Nanobody substitutions against an acyl carrier protein

The target, an acyl carrier protein from Streptomycetaceae: MTNDIATVTAPEKRAACLAAVREALAQVLNQDTAEVGEEARIFDDLGLDSSSALEMLIVIEDELDLQFDVESLDMGDFATVGTLVDFVVNEAGS

The starting nanobody, numbered sequentially along its chain, as is the target: QVQLVESGGGLVQAGGSLRLSCAASGITVSEYLMAWYRQDPGKQRALVARIIESGTTRYDDSVKGRFTISRDNAKNTVHLQMNSLKPEDTAVYYCNAYNLGEMENYWGQGTQVTVSS

This is the structural model for those sequences.
């Protein structure tokens, strides 16, 4: 059984990416994030700043064994949990 | 104005070590995602190592266990300790500073690392 996120189906891939984002949020916030919805705004609702958002990406990279092109990010990719999950899914498919 | 100045490159035999330094001015390195990239002739730059504001690090798989990125906040410098060097590590190495919130992305001029067999 491979753990390569790029070889699973699209719904399984998105679910795995969402789980990774929630786990990274939990680590960065030091809080339980199981009930954080995709509509939650990363900066405004969850209280991250740009540095903690980048820390979250590093945790996600490590968890999924990926390397993101962080230089192509902008603040819009961090609008909500859902938009961040979409970004992560896109990076995992490349 | 922001400047990143790399130093410490050179010619070294395989199995040897080098320590690259990136001296920053105009920014405080602890407030940026700091990274080392490499560029092979005819290729795009590739990430080697990064360190974020909190001190968390990430490495390309090809250098894990051999290279270490570190930050000296007092001297406003970032380092790449390169051990067990291989000929395939030959490249120009660039220092990079990135800040998402300010949409800032700065590059140094690069330092050549050449590893002979």
């Amino acid at each position: 059984m491979t753990n390569d996120i790029a070889t699973v189906t699209a719904p399984e891939k998105r679910a795995a990416c969402l789980a990774a984002v929630r786990e990274a949020l939990a680590q960065v916030l030091n809080q339980d994030t199981a009930e954080v919805g995709e509509e939650a705004r990363i900066f405004d609702d969850l209280g991250l700043d740009s540095s903690s958002a980048l820390e979250m990406l590093i945790v996600i990279e490590d968890e999924l064994d990926l390397q993101f092109d962080v230089e192509s990010l902008d603040m819009g990719d961090f609008a909500t949990v859902g938009t961040l999950v979409d970004f992560v899914v896109n990076e995992a498919g490349s | 104005q922001v400047q990143l100045v790399e130093s410490g490159g050179g010619l070294v035999q395989a199995g040897g070590s080098l320590r690259l330094s990136c001296a920053a001015s105009g920014i405080t390195v602890s407030e940026y995602l700091m990274a080392w990239y490499r560029q092979d002739p005819g290729k795009q730059r590739a990430l080697v190592a990064r360190i974020i504001e909190s001190g968390t690090t990430r490495y390309d798989d090809s250098v894990k266990g051999r290279f270490t990125i570190s930050r000296d906040n007092a001297k406003n410098t970032v380092h790449l300790q390169m051990n067990s060097l291989k000929p395939e590590d030959t490249a120009v190495y660039y220092c990079n500073a990135y800040n998402l919130g300010e949409m800032e992305n700065y590059w140094g001029q690069g330092t050549q690392v050449t590893v002979s067999s």

All structures and outcomes here come from computation, and none is measured.

1. Is the variant with T56H in CDR2 and Y98F in CDR3 predicted to bind less or more avidly than the starting design? Less avidly. Binder Thr56 originally rests against target Ile58, while binder Tyr98 hydrogen-bonds to the backbone of target Val70 and Leu73. The variant cannot be placed reliably, so this step alone does not show which substitution is responsible. The starting design remains the running best.

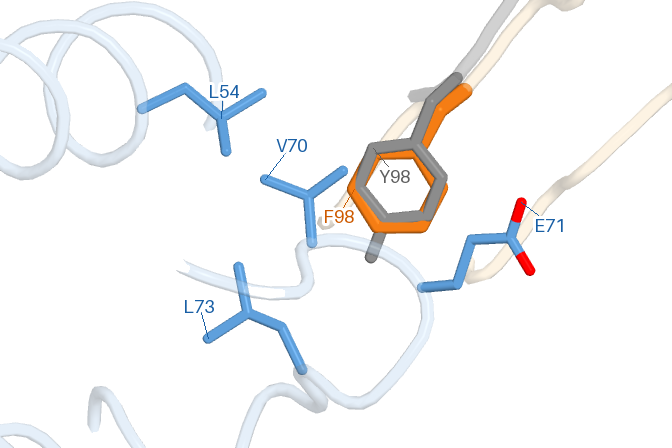
Y98F near target Leu54, Val70, Glu71 and Leu73, with the old side chain gray, the new one orange and target residues blue. Each close-up shows one of several predicted models, with close polar atoms joined by dashes; a bond that most other predictions lack is treated as absent in the text.

2. Is Y98F alone predicted to bind more tightly than the running best? Yes, more tightly, and it is kept. Losing the hydroxyl removes the backbone hydrogen bonds, and the ring now lies against target Leu73. This greasy patch seems to suit a wholly nonpolar ring. The comparison also points to His56 as the liability in step 1.

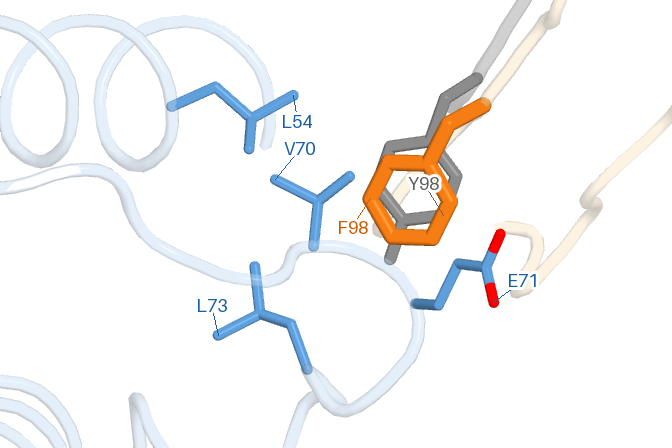
Y98F beside target Val70, Glu71 and Leu73.

3. Is L33N in CDR1 with F98R in CDR3 a predicted improvement? No, it is a large step backward. Binder Leu33 and Phe98 cover target Leu54 and Leu73, respectively, and with both replaced no dependable complex emerges. An amide and a charged group are probably poor partners for these leucines.

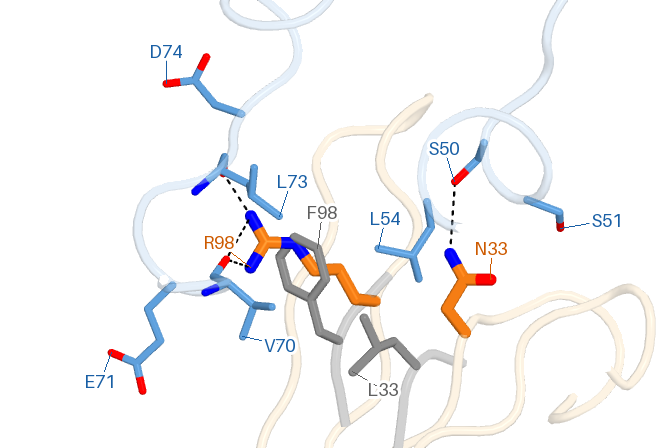
F98R and L33N near target Leu54, Val70 and Leu73.

4. With I52V and R58K, both in CDR2, is modelled binding less or more avid? More avid, and both carry forward. Binder Val52 keeps the isoleucine's contacts with target Glu55 and Ile58. Binder Arg58 forms salt bridges to target Glu61 and Asp62 and a hydrogen bond to the Leu66 backbone, whereas lysine simply leans on target Ile58 and Glu61. Binder Phe98 also reaches target Leu54. Closer nonpolar fit may outweigh the lost polar bonds, but neither substitution can be credited alone.

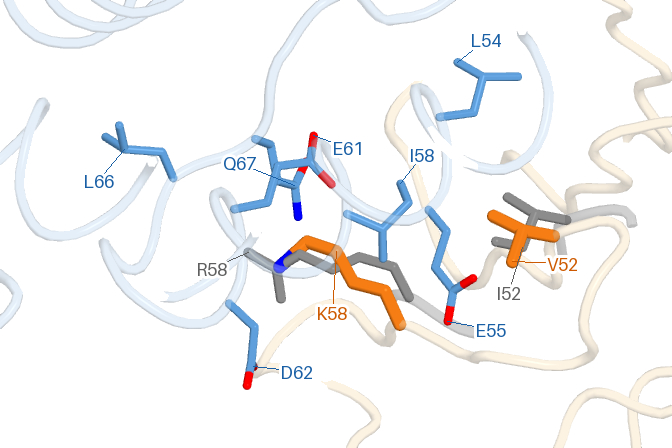
R58K and I52V among target Glu55, Ile58, Glu61 and Asp62.

5. Should R50F in CDR2 with F98L in CDR3 tighten binding? No, predicted binding is far weaker. Binder Arg50 holds a salt bridge to target Glu61 and a hydrogen bond to the Phe68 backbone, neither of which phenylalanine can make. The nanobody docks differently, with its Phe50 on target Leu54. Its Leu98 only grazes target Ser50, whereas Phe98 covers target Leu54, Val70 and Glu71. The original orientation probably depends on one or both of the replaced residues.

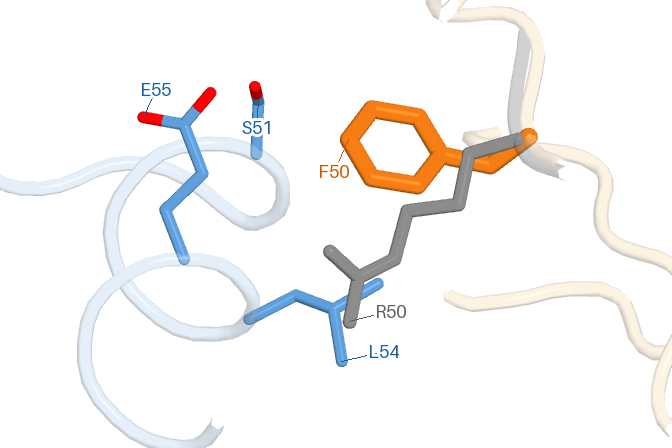
R50F near target Ser51, Leu54 and Glu55, with the old binder laid onto the new pose.

6. Does the CDR3 pair N96R and L100A improve on the running best? No, it is predicted to be much worse. Binder Asn96 has no lasting target contact, but Leu100 nestles among target Ser50, Leu54, Leu73, Asp74, Met75 and Phe78. The variant finds no convincing binding position. Alanine would leave this largely hydrophobic pocket underfilled, though the added arginine may also hurt.

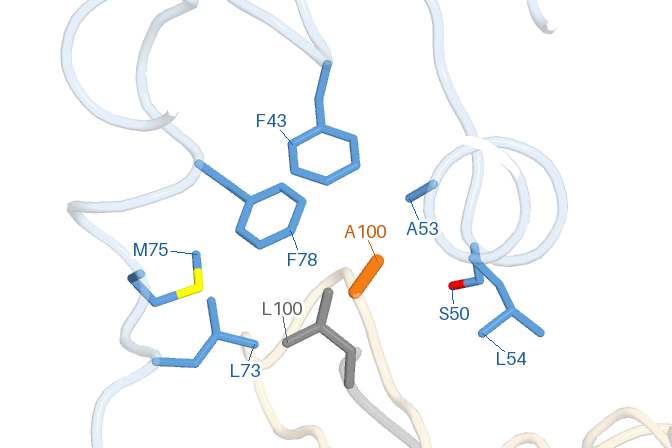
L100A among target Ser50, Leu54, Leu73, Met75 and Phe78.

7. Is the CDR2 variant V52A, S54D expected to bind less or more avidly? Far less avidly. Binder Val52 touches target Glu55 and Ile58, and binder Ser54 hydrogen-bonds to that glutamate. The variant's placement is uncertain. Plausibly, alanine gives up nonpolar surface while aspartate brings a negative charge up against another.

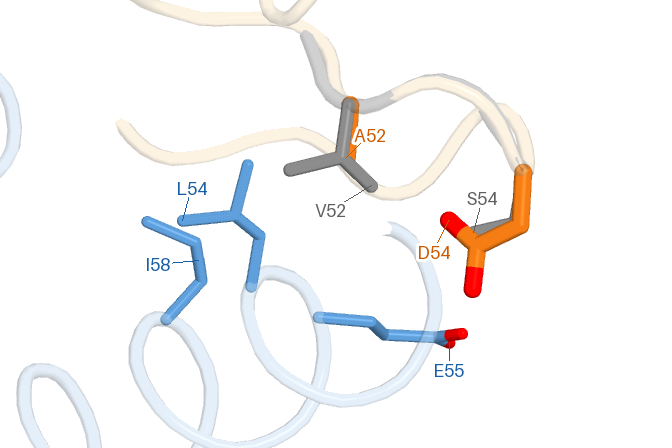
V52A and S54D near target Leu54, Glu55 and Ile58, overlaid on the earlier design's pose.

8. Do E53Q and T56L in CDR2 give tighter predicted binding? Yes, and both join the running best. Binder Gln53 sits against target Ser51 as the glutamate does. At binder position 56, threonine's hydrogen bond to target Glu55 gives way to leucine's contact with target Ile58. Removing a negative charge near an acidic helix and pairing aliphatic side chains could each help.

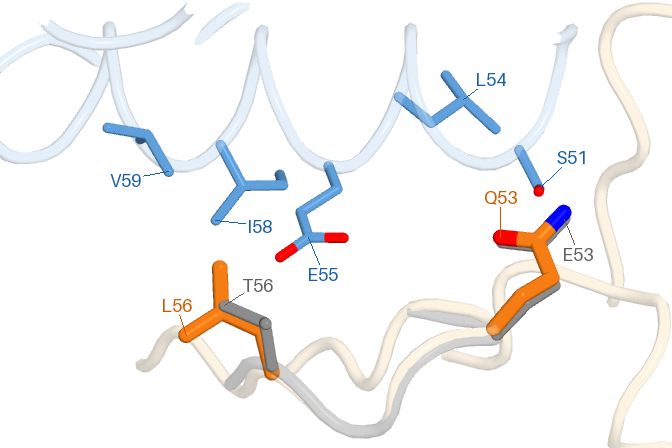
T56L and E53Q beside target Ser51, Glu55 and Ile58.

9. Is K58R in CDR2 with N105H in CDR3 an improvement? No, the prediction is a step backward. Binder Arg58 trades lysine's salt bridge to target Asp62 for bridges to Glu61 and Asp65, plus hydrogen bonds to the Glu61 and Leu66 backbone. Binder His105 presses on target Val70 and Glu71, where asparagine only brushes Glu71. Meanwhile, binder Leu33 and Met103 gain contacts, but Leu100 loses target Leu73 and Asp74. That loosening in the pocket may outweigh the additions.

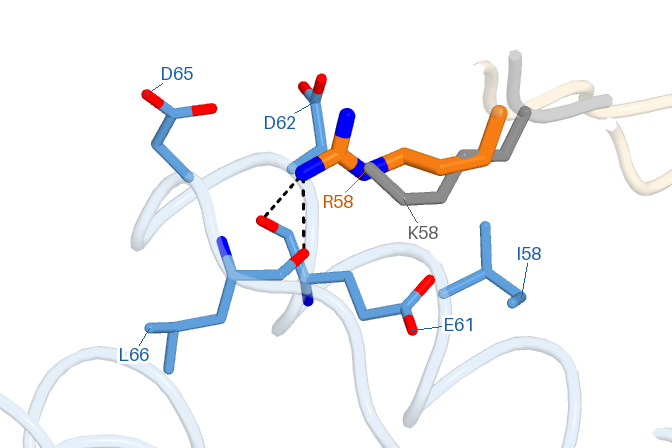
K58R near target Glu61, Asp62, Asp65 and Leu66.

10. Do L33F in CDR1 and N105L in CDR3 make modelled binding less or more avid? Much less avid. Binder Phe33 still meets target Leu54, Leu105 lies against target Glu71, and Phe98 gains target Leu73, while binder Gln53 leaves target Ser51. Extra bulk might shift the fit, but these contacts do not explain so large a loss.

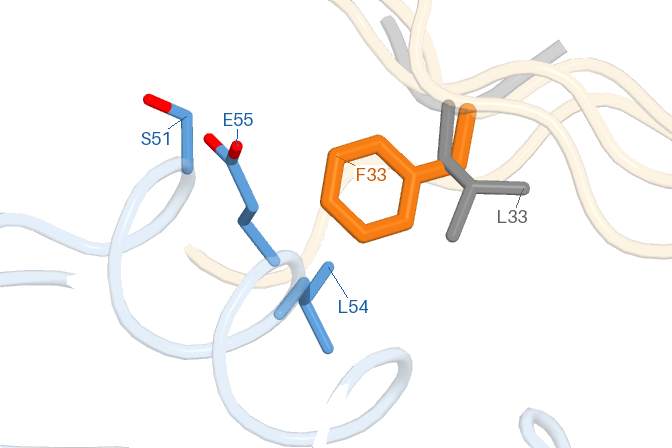
L33F beside target Ser51, Leu54 and Glu55.

11. Is M103Y in CDR3 predicted to bind more tightly? No, about as tightly, and it is not adopted. Methionine's contact with target Asp74 is exchanged for a hydrogen bond from tyrosine to the target's Glu71 backbone, and binder Trp107 in the framework settles against Glu71. The trade appears even, suggesting some tolerance here.

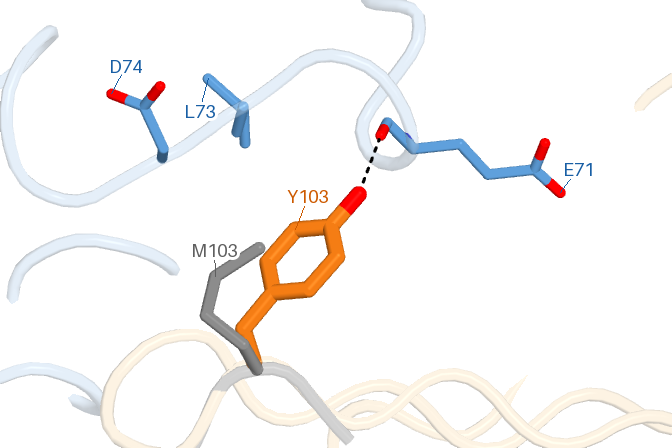
M103Y near target Glu71, Leu73 and Asp74.

12. Is L56N in CDR2 with N105S in CDR3 expected to be an improvement? No, it is a setback. Binder Asn56 hydrogen-bonds to target Glu55 instead of covering Ile58, and binder Ser105 and Trp107 both hydrogen-bond to target Glu71. Such bonds compete with water and may not repay the lost hydrophobic contact.

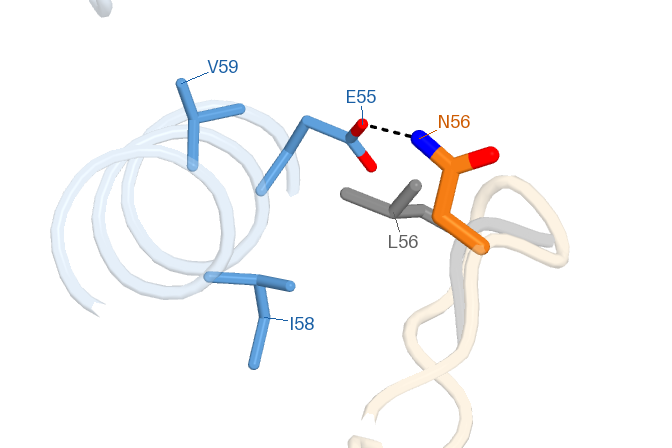
L56N beside target Glu55, Ile58 and Val59.

13. With L56Y in CDR2 and L100F in CDR3, is predicted binding less or more avid? Less avid. Binder Tyr56 extends beyond target Ile58 to Glu55 and Val59 and hydrogen-bonds to Asp62. Binder Phe100 stays in the pocket but loses target Asp74. A ring may fit less comfortably than leucine at either site, although the contacts leave the cause unclear.

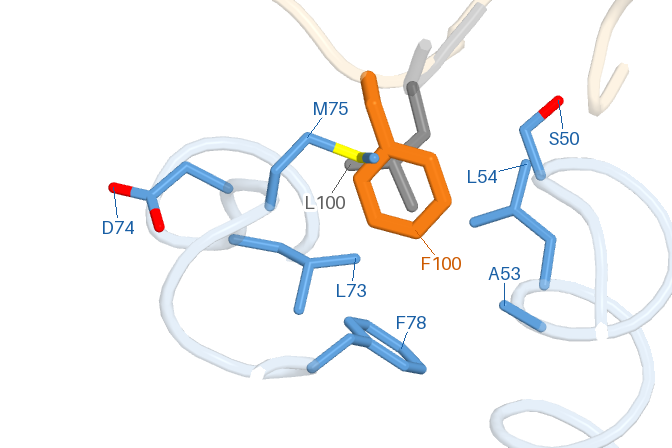
L100F among target Leu54, Leu73, Asp74, Met75 and Phe78.

14. Does N99L in CDR3 tighten modelled binding? No, it weakens it. Binder Asn99 skims target Ser50, and leucine finds no consistent partner. So small a contact change explains little, but asparagine may help shape the loop that presents the neighboring Leu100.

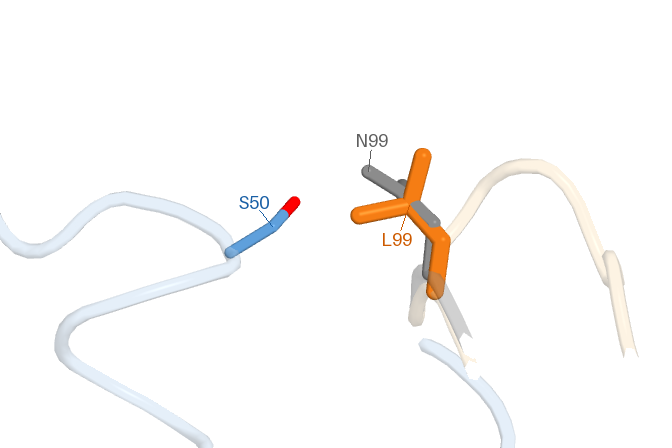
N99L near target Ser50.

15. Does L56F in CDR2 with L100G in CDR3 improve on the running best? No, it is a major predicted setback. The replaced leucines cover target Ile58 and fill the pocket by target Met75 and Phe78, and without them no trustworthy complex forms. Glycine would empty the pocket and make the loop more flexible, echoing step 6, though Phe56 may contribute.

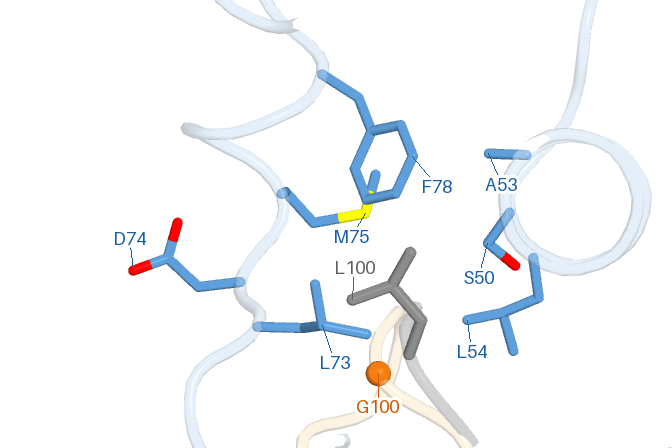
L100G near target Leu54, Leu73, Met75 and Phe78, overlaid on the earlier design's pose.

16. Should V52I in CDR2 with L100T in CDR3 bind less or more avidly? Far less avidly, by prediction, and the docking is unresolved. Isoleucine at binder position 52 already fits against target Glu55 and Ile58 in the starting design, so suspicion falls on Thr100. It is shorter and more polar than the leucine that occupies the pocket.

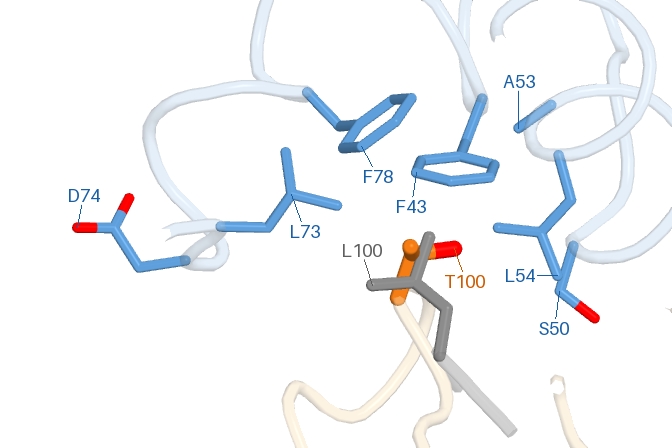
L100T among target Ser50, Leu54, Leu73 and Phe78.

17. Is the CDR2 variant R50K, V52R computed to bind more tightly? No, far less tightly, with no clear placement on the target. Lysine keeps the charge of binder Arg50 but may be unable to engage both target Glu61 and the Phe68 backbone. Arginine may also crowd valine's spot against target Glu55 and Ile58. Positive charge alone seems insufficient on this acidic surface.

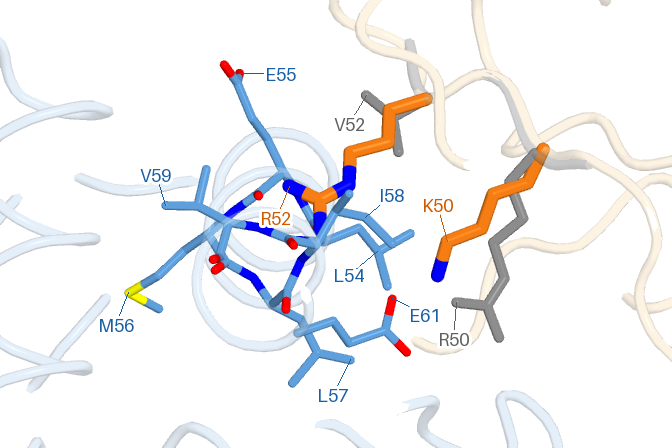
R50K and V52R near target Glu55, Ile58 and Glu61, overlaid on the earlier design's pose.

18. Is K58R in CDR2 with E102L in CDR3 a predicted improvement? Yes, and both are kept. Binder Arg58 swaps the salt bridge to target Asp62 for one to Asp65 and hydrogen-bonds to the Glu61 and Leu66 backbone, while binder Leu33 gains target Val70. Neither residue at binder position 102 steadily touches the target, but removing glutamate may ease long-range repulsion. Unlike in step 9, binder Leu100 keeps its contacts, which hints that His105 is the problem there.

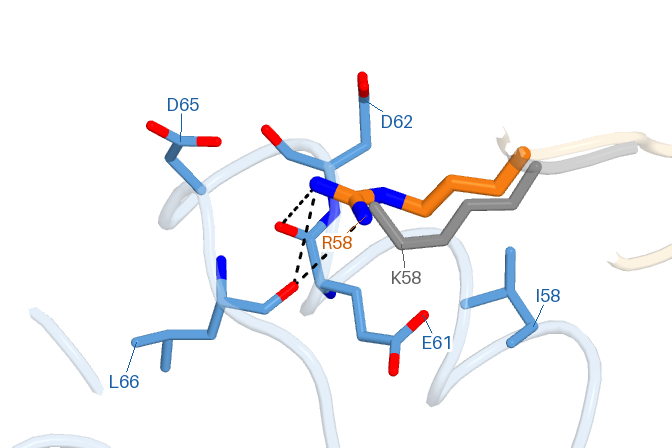
K58R among target Ile58, Glu61, Asp62, Asp65 and Leu66.

19. Do S54A in CDR2 and N99Y in CDR3 make predicted binding less or more avid? Much less avid. Binder Ala54 cannot make serine's hydrogen bond to target Glu55. Binder Tyr99 gains a contact with target Ser50, but binder Leu100 loses target Leu73 and Asp74, and Leu33 loses target Val70. The missing bond and a disturbed CDR3 could both contribute.

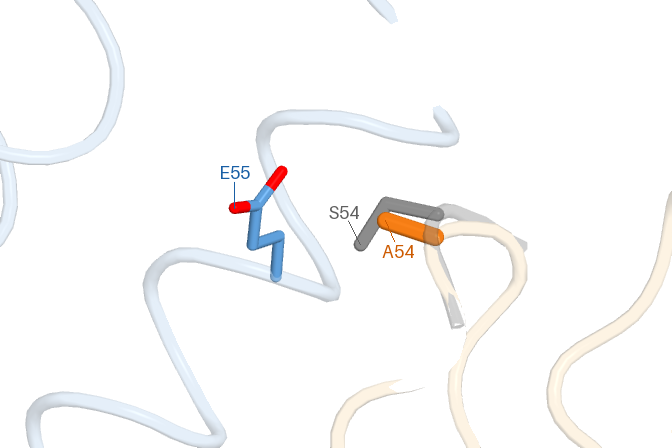
S54A beside target Glu55.

The overall best is the design from step 18, which has a confidently modelled interface and is predicted to bind far better than the start. It carries I52V, E53Q, T56L, Y98F and E102L, with position 58 back to arginine.

Its sequence: QVQLVESGGGLVQAGGSLRLSCAASGITVSEYLMAWYRQDPGKQRALVARIVQSGLTRYDDSVKGRFTISRDNAKNTVHLQMNSLKPEDTAVYYCNAFNLGLMENYWGQGTQVTVSS

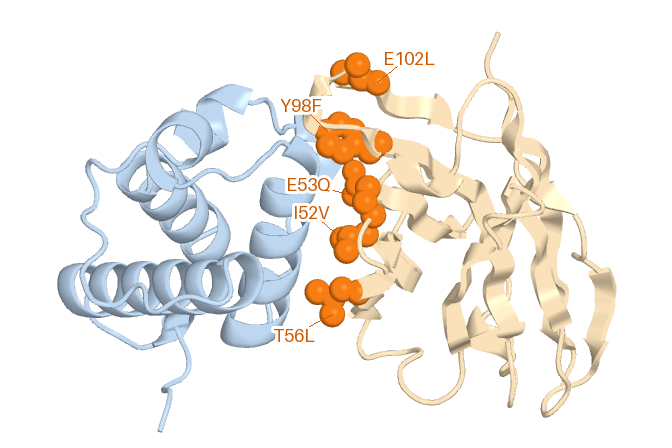
The whole final complex, with the target pale blue, the binder pale orange and side chains that differ from the start as orange spheres.

The predictions favor a hydrophobic center on the binder. Leu100 fills the pocket lined by target Leu54, Leu73, Met75 and Phe78, while binder Phe98 and Leu33 cover target Leu54 and Val70. Phenylalanine over tyrosine at 98 is the only gain traced to a single substitution. Against target Ile58, the favored binder residues are aliphatic, Val52 and Leu56.

Around that center, the predictions favor well-placed hydrogen-bond donors. Binder Arg50 engages target Glu61 and the Phe68 backbone, and binder Ser54 bonds to target Glu55. Binder position 58 faces an acidic cluster, and both arginine and lysine appear there in improved designs. Neutral residues in place of binder Glu53 and Glu102 also accompany gains.

They disfavor replacing binder Arg50, Asn99 or Leu100, putting histidine at 56, and adding polar groups over the hydrophobic center or negative charge beside target Glu55. Most of these cautions rest on paired substitutions and remain inferences. Extra contacts at the rim, such as those from binder position 105, bring no predicted gain in the combinations tried.